Mutating a minibinder against nucleoside 2-deoxyribosyltransferase

The target is nucleoside 2-deoxyribosyltransferase from the Parcubacteria group.

Target sequence: MEQRKTVYICGPLTELSPELQEKTKRFYEHLANLCAEMTECRAFVPHEHYDPIKNAVFTPQEVDAAERKQVCERTSLLLVIAVAPSWGGGIEVEMANRSGIPVIILCERNKLEQRKISRLLRGNPAVVSVIPYNTEEEVIEKLREELKNYKDRL

Starting binder sequence: QTEEDIEFAIEELKEFILLLRMFIKYGELKDPTIRKYAENVFDEIREDYGDYEDEEVKELFEEVTELYEEAMQ

Predicted starting complex, target first:
């Protein structure tokens, strides 16, 4: 039986300061809720499924394998929040590319202008749009418009 | 070269090593589009990081260069 594919929210969390982690979790949840509104399917948010406290028995290798499977098999659009390259986002973008899955990158405008967004992400052939922003409200509205273009494909 | 610049370079180089290993493992560099992507990334990384003074960046860049040459032959 075919499973419904979703938007996958790909971005750092544990690499961030504790204070920024909470703000970022809320931002990812807002993005996921927007996806639910636009596509009738809430986006997959890794921290809602692989929280170390809730899933203390899983090894890092098991979590990594499950996330790769989610991207390759259950994702229709990869949404990358590109604030740090070190969380493995470039690998997930290339896995999306290999699977024919389009990628949208959200990034802070000043970091894009300063060339602090990894070229592994920006340069990948799967990337169909790069959306710079100054505020979370700005990117939510920009992404809403972009998702209208992908609604028929999702 | 600030501490943030060094940290960014280290993490980008580490990720490119993983990506190159994936390309080799799955034979992806037979695809001209993927080959061009890898070439563009390496060219930019060499331009940006090839003169970094930090020892870890130097070691990672050497590792990237060796792996890239192996992958692209």
């Amino acid at each position: 039986m075919e499973q419904r594919k979703t938007v996958y929210i790909c971005g750092p969390l544990t690499e961030l300061s504790p204070e920024l982690q909470e703000k970022t979790k809320r931002f990812y949840e807002h993005l996921a809720n927007l996806c639910a509104e636009m596509t009738e399917c809430r986006a997959f948010v890794p921290h809602e499924h692989y929280d170390p406290i809730k899933n203390a028995v899983f090894t890092p290798q098991e979590v990594d394998a499950a996330e790769r499977k989610q991207v390759c098999e259950r994702t229709s659009l990869l949404l990358v929040i590109a604030v740090a390259p070190s969380w493995g986002g470039g690998i997930e973008v290339e896995m999306a590319n290999r699977s024919g899955i389009p990628v949208i990158i959200l990034c802070e405008r000043n970091k894009l202008e300063q060339r602090k967004i990894s070229r592994l992400l920006r340069g990948n052939p799967a990337v169909v749009s790069v959306i710079p922003y100054n505020t979370e409200e700005e990117v939510i509205e920009k992404l809403r418009e972009e998702l209208k273009n992908y609604k028929d494909r999702l | 070269q600030t501490e943030e610049d060094i940290e960014f370079a280290i993490e980008e180089l580490k990720e490119f090593i993983l990506l190159l290993r994936m390309f080799i493992k799955y034979g992806e560099l037979k695809d001209p589009t993927i080959r061009k992507y890898a070439e563009n990334v390496f060219d930019e990384i060499r331009e940006d990081y090839g003169d970094y003074e930090d020892e870890e960046v130097k070691e990672l860049f050497e590792e990237v260069t060796e792996l890239y040459e192996e992958a692209m032959q």

Every structure and effect described here comes from computational prediction, not measurement.

Trial 1. What does Y26S/V41F, one mutation in each of the binder's first two helices, do to the starting design?

Result: The pair is predicted to destabilize the complex greatly. In the parent, meaning the best design so far, Y26 grazes target R98 and V41 rests against target R119 and L120. The variant has no reliable pose. Phenylalanine may crowd the valine's site, but neither mutation can be singled out.

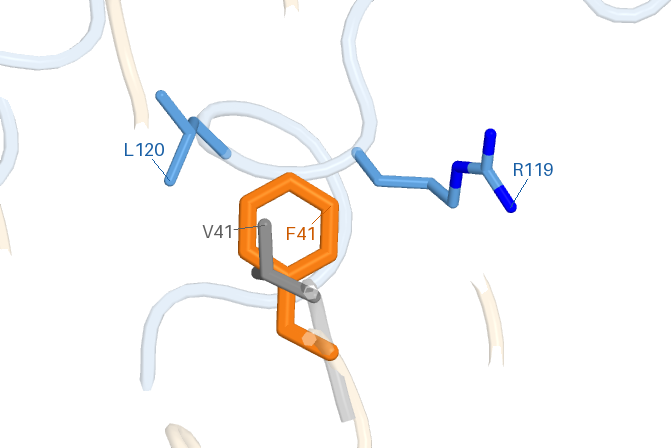
V41F beside target R119 and L120, with the old side chain gray, the new one orange and target residues blue. Throughout, dashed lines are the polar contacts of just the one model drawn; the discussion ignores those that don't recur across predictions.

Trial 2. How does L18F, in helix 1, fare?

Result: The variant is predicted to bind far worse. Binder L18 only brushes target I91, and with phenylalanine the binder cannot be placed with confidence. A light contact may not mean there is room for a rigid ring.

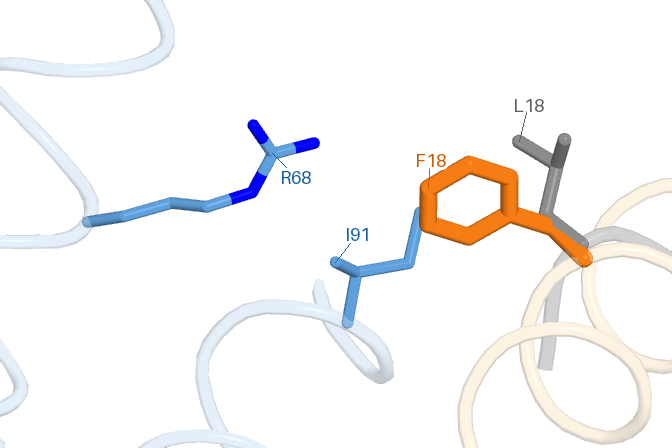
L18F with target R68 and I91.

Trial 3. What happens when M22E puts a negative charge on helix 1?

Result: This design is predicted to bind far better and becomes the parent. M22 lay against target E94, whereas E22 forms salt bridges with target R68 and R98 and touches I91. A carboxylate probably suits this site because two arginines are within reach. Elsewhere, binder E15 gains a hydrogen bond to target S118.

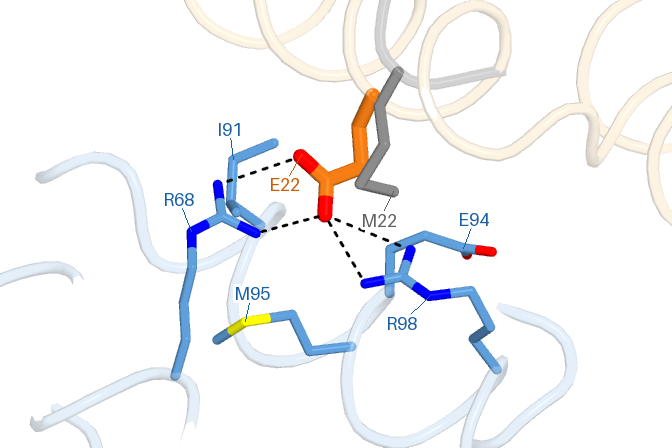
M22E among target R68, I91, E94, M95 and R98.

Trial 4. Does E28W, in the loop between helices 1 and 2, help or hurt?

Result: It is predicted to destabilize the complex severely. Binder E28 sits near the like charge of target E94 but pairs with target R98. Tryptophan touches both and adds target M95, yet cannot form the salt bridge, and binder E22 loses its own bridge to R98. The added surface seems a poor exchange for those charge pairs.

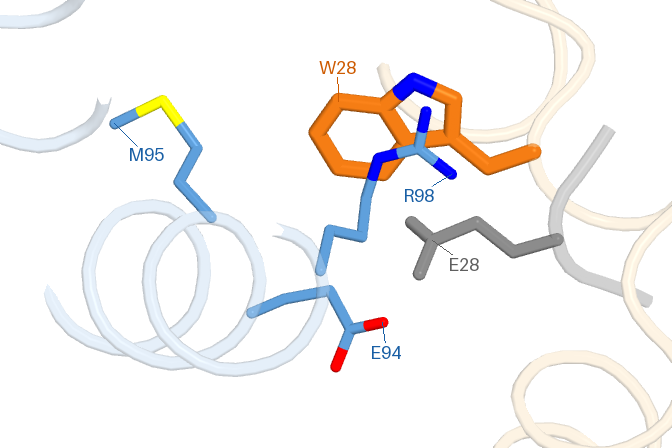
E28W with target E94, M95 and R98.

Trial 5. What follows from E11D/Y37D, which places aspartates in helices 1 and 2?

Result: The variant is predicted to bind much worse, and its pose is uncertain. In the parent, E11 touches target S86, while Y37 hydrogen bonds to the backbone of target L120 and covers G123, N124 and P125. Aspartate lacks tyrosine's ring and hydroxyl, making Y37D the likelier cause, though it is not tested alone.

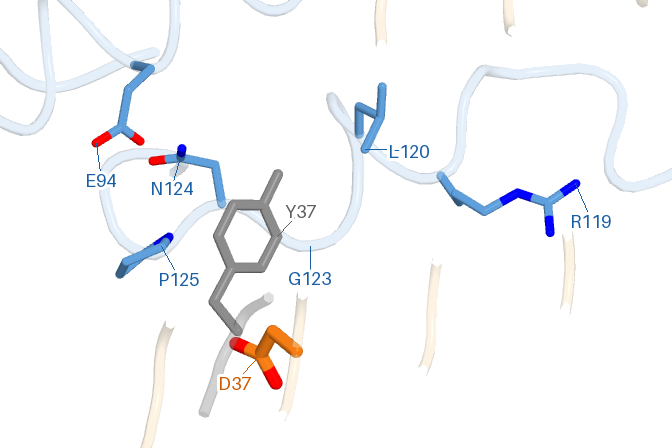
Y37D near target L120, G123, N124 and P125.

Trial 6. How does the complex respond to L19G/E44Y, which removes a side chain in helix 1 and enlarges one in helix 2?

Result: The mutations are predicted to destabilize it greatly, leaving no dependable pose. The parent's L19 contacts target E94, and its E44 forms a salt bridge with target R119. Glycine tends to weaken helices and tyrosine carries no charge, so either could be responsible.

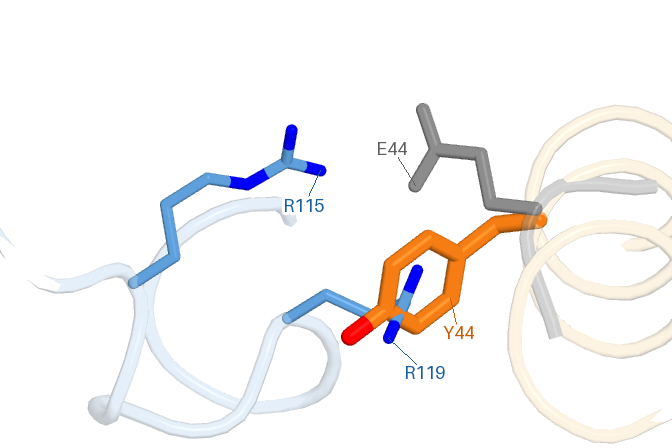
E44Y with target R115 and R119, the variant laid onto the parent's pose.

Trial 7. What if E22L makes this helix 1 position nonpolar again?

Result: The design is predicted to bind far worse. Leucine cannot replace the salt bridges from binder E22 to target R68 and R98, and no convincing pose emerges. Both methionine and leucine trail glutamate, suggesting that charge matters more here than hydrophobic contact.

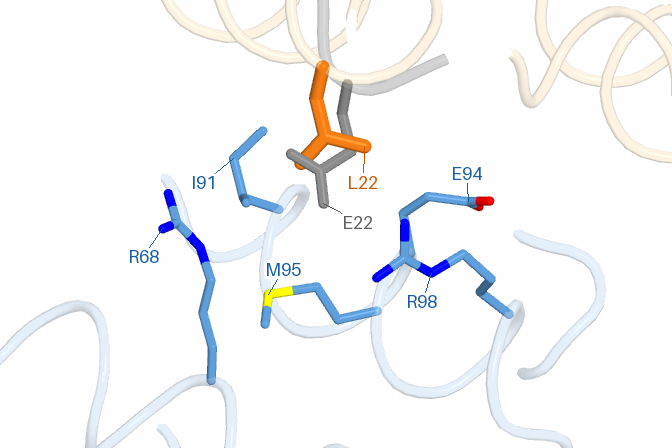
E22L among target R68, I91, E94, M95 and R98.

Trial 8. And the same exchange earlier in helix 1, E11L?

Result: This variant is predicted to bind about as well as the parent, which is retained. Binder E11 touches target S86, and leucine extends that contact to P85 and W87, but binder F8 loses touch with P85. The changes may cancel, and the charge at position 11 appears dispensable.

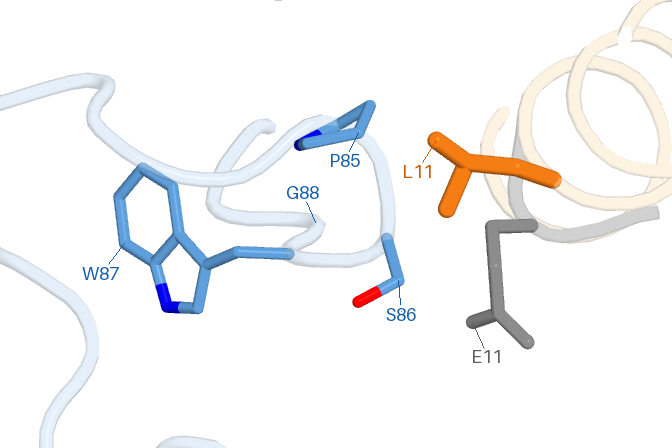
E11L beside target P85, S86, W87 and G88.

Trial 9. What does E28F do in the binder's loop?

Result: It is predicted to destabilize the complex sharply, with no trustworthy placement of the binder. Like tryptophan, phenylalanine removes the like-charge encounter with target E94 but also the salt bridge to target R98, which seems to matter more.

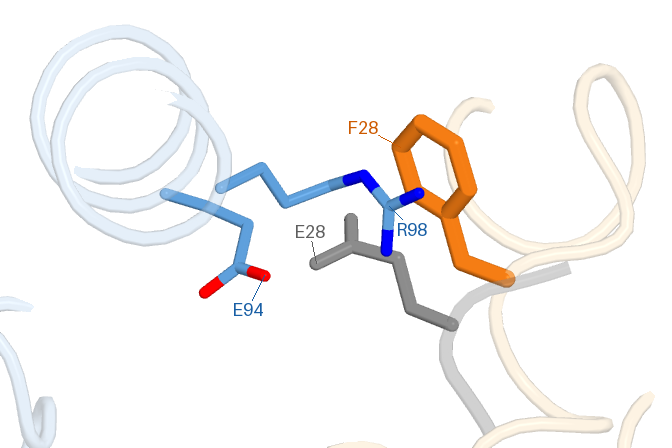
E28F with target E94 and R98.

Trial 10. How does L18F fare now that the parent carries M22E?

Result: Again the variant is predicted to bind far worse. Binder L18 now sits against target I91, and the phenylalanine version still has no reliable pose. The same outcome in two backgrounds suggests that the ring itself fits poorly.

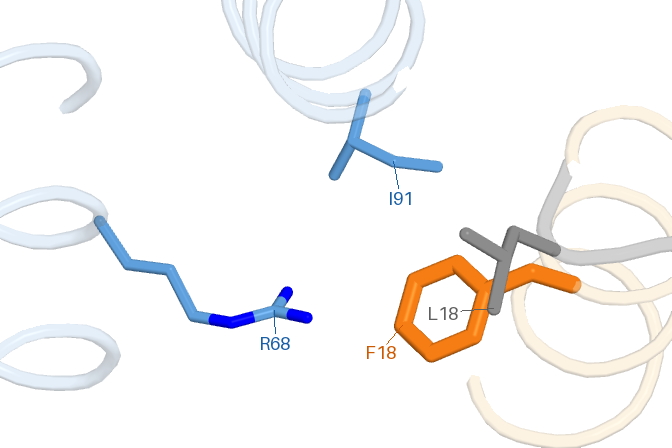
L18F beside target R68 and I91.

Trial 11. Does I45M, in helix 2, make a difference?

Result: It is predicted to stabilize the complex and is carried forward. Isoleucine and methionine both lie against target R119, so the contacts do not explain the gain. The flexible, unbranched methionine may simply settle more easily along the arginine.

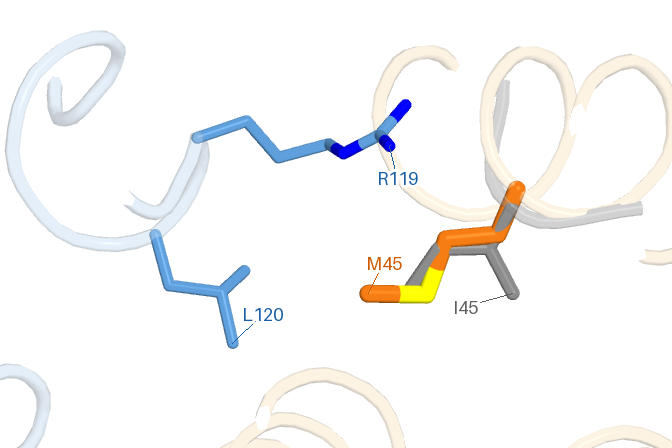
I45M with target R119 and L120.

Trial 12. What comes of E15Y/Y26D, both in helix 1?

Result: The pair is predicted to bind worse. Binder Y15 keeps contact with target L120 and adds I91, but loses glutamate's hydrogen bond to S118. Binder D26 turns a packing contact with target R98 into a salt bridge, while binder E22 parts from target R68 and I91. New salt bridges to target R115 and R122 apparently do not compensate, and the two mutations' effects cannot be separated.

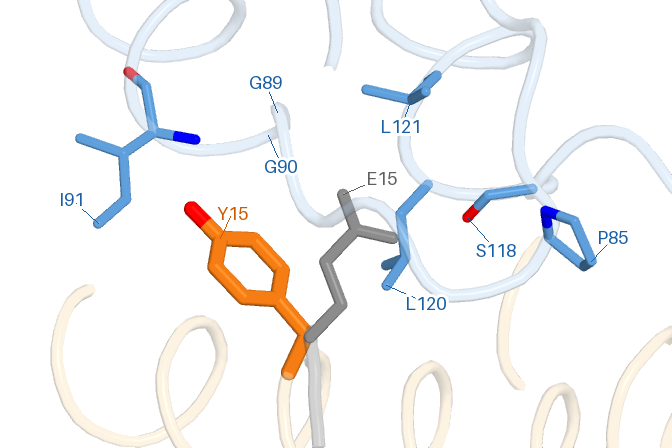
E15Y among target G89, G90, I91, S118 and L120.

Trial 13. What is the effect of trimming a helix 2 side chain with I34V?

Result: Predicted binding is essentially unchanged, and the parent stays. Binder I34 only skims target E94 and N97, and valine skims just N97. So peripheral a residue probably has little contact to lose.

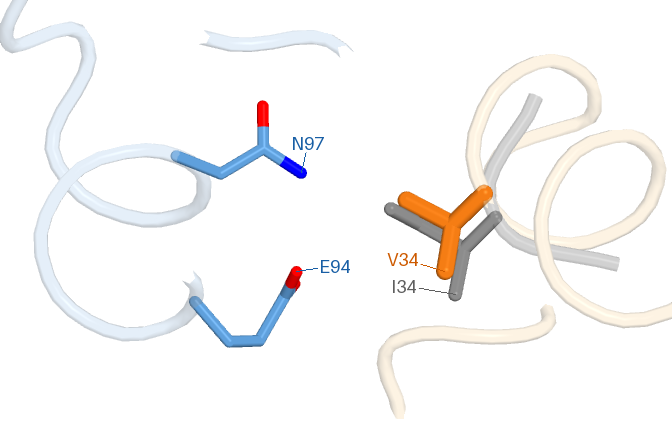
I34V near target E94 and N97.

Trial 14. How about F23L/V41A, which shrinks side chains in helices 1 and 2?

Result: The variant is predicted to bind better and becomes the parent. Binder L23 preserves the contact with target E94, while binder A41 largely gives up valine's contact with target R119 and L120. Binder L19 and M45 now reach L120, and binder E12 gains a hydrogen bond to target S118. Smaller side chains may let their neighbors settle closer, though neither mutation can take the credit alone.

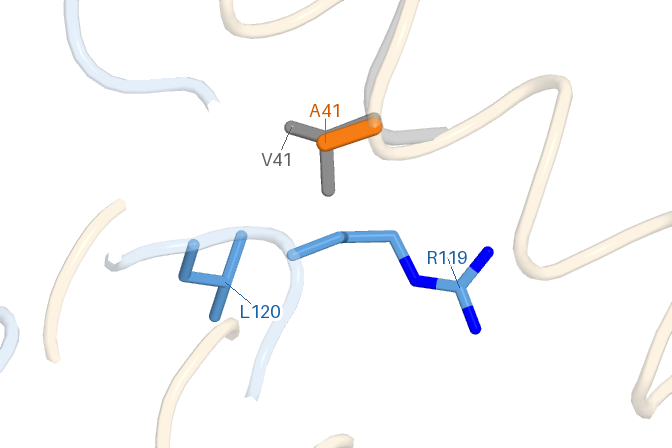
V41A with target R119 and L120.

Trial 15. What happens with a polar ring in the loop, E28H?

Result: The mutation is predicted to destabilize the complex greatly. The binder adopts a different pose, in which H28 hydrogen bonds to target D64 and R68 instead of pairing with R98. All three replacements of binder E28 sacrifice its negative charge, suggesting that it helps position the binder, although all three also add bulk.

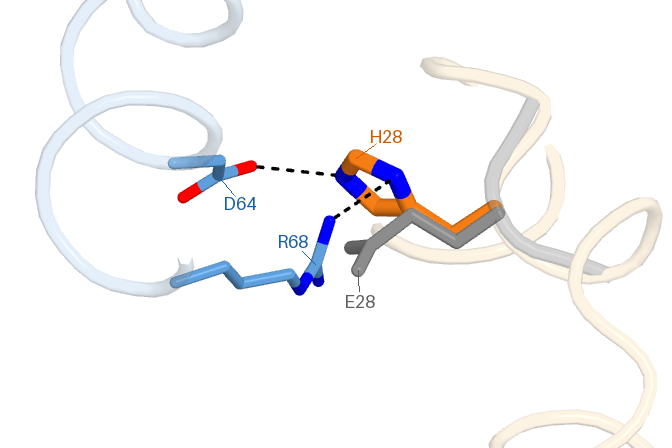
E28H with target D64 and R68, the old binder laid onto the new pose.

Trial 16. Does a larger aromatic in helix 1, F8W, help or hurt?

Result: The design is predicted to bind much worse. Tryptophan meets target P85, K116 and I117 just as phenylalanine does, but binder E4 loses contact with K116, and binder E12 loses its packing and hydrogen bond with target S118. The larger ring may nudge this end of the helix away.

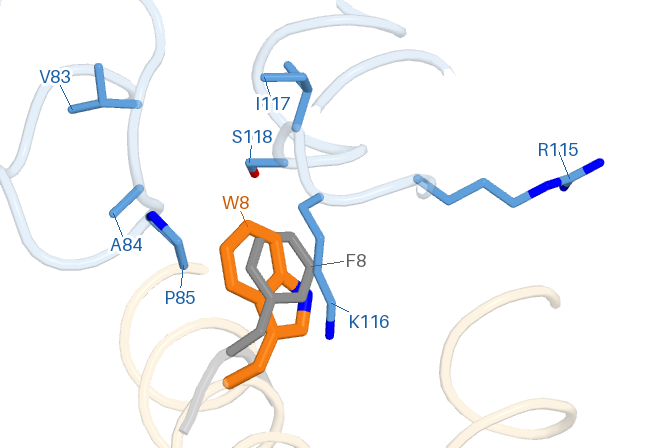
F8W among target P85, K116, I117 and S118.

The best design overall carries M22E/F23L/V41A/I45M. It is predicted to bind far better than the starting design, with a confidently modelled interface.

Final binder sequence: QTEEDIEFAIEELKEFILLLRELIKYGELKDPTIRKYAENAFDEMREDYGDYEDEEVKELFEEVTELYEEAMQ

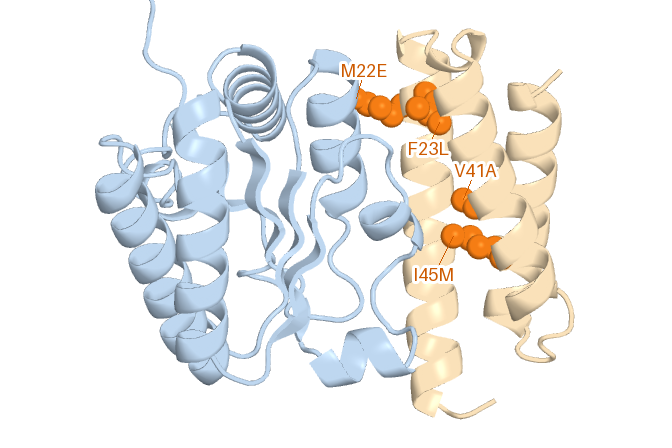
The final complex, with the target pale blue, the binder pale orange and the side chains of M22E/F23L/V41A/I45M as orange spheres.

The predictions favor a binder that meets this target's basic residues with acidic ones. Binder E22 pairs with target R68 and R98, binder E28 with R98, and binder D5 with target K116, while binder E12, E44 and D48 surround target R119. Hydrogen bonds complete the polar network: binder E15 reaches target S118 and the backbone of G89 and G90, and binder Y37 reaches target N124 and the backbone of L120.

For packing, the predictions favor phenylalanine at binder position 8, leucines at 18 and 19 and methionine at 45, with leucine at 23 and alanine at 41 supported as a pair. The evidence for binder positions 15, 19, 26, 37 and 44 rests on contacts and double mutations, so it is less certain. Position 11 tolerates leucine and position 34 valine. The changes to avoid are a nonpolar residue at 22, a ring in place of glutamate at 28, and a bulkier aromatic at 8 or 18.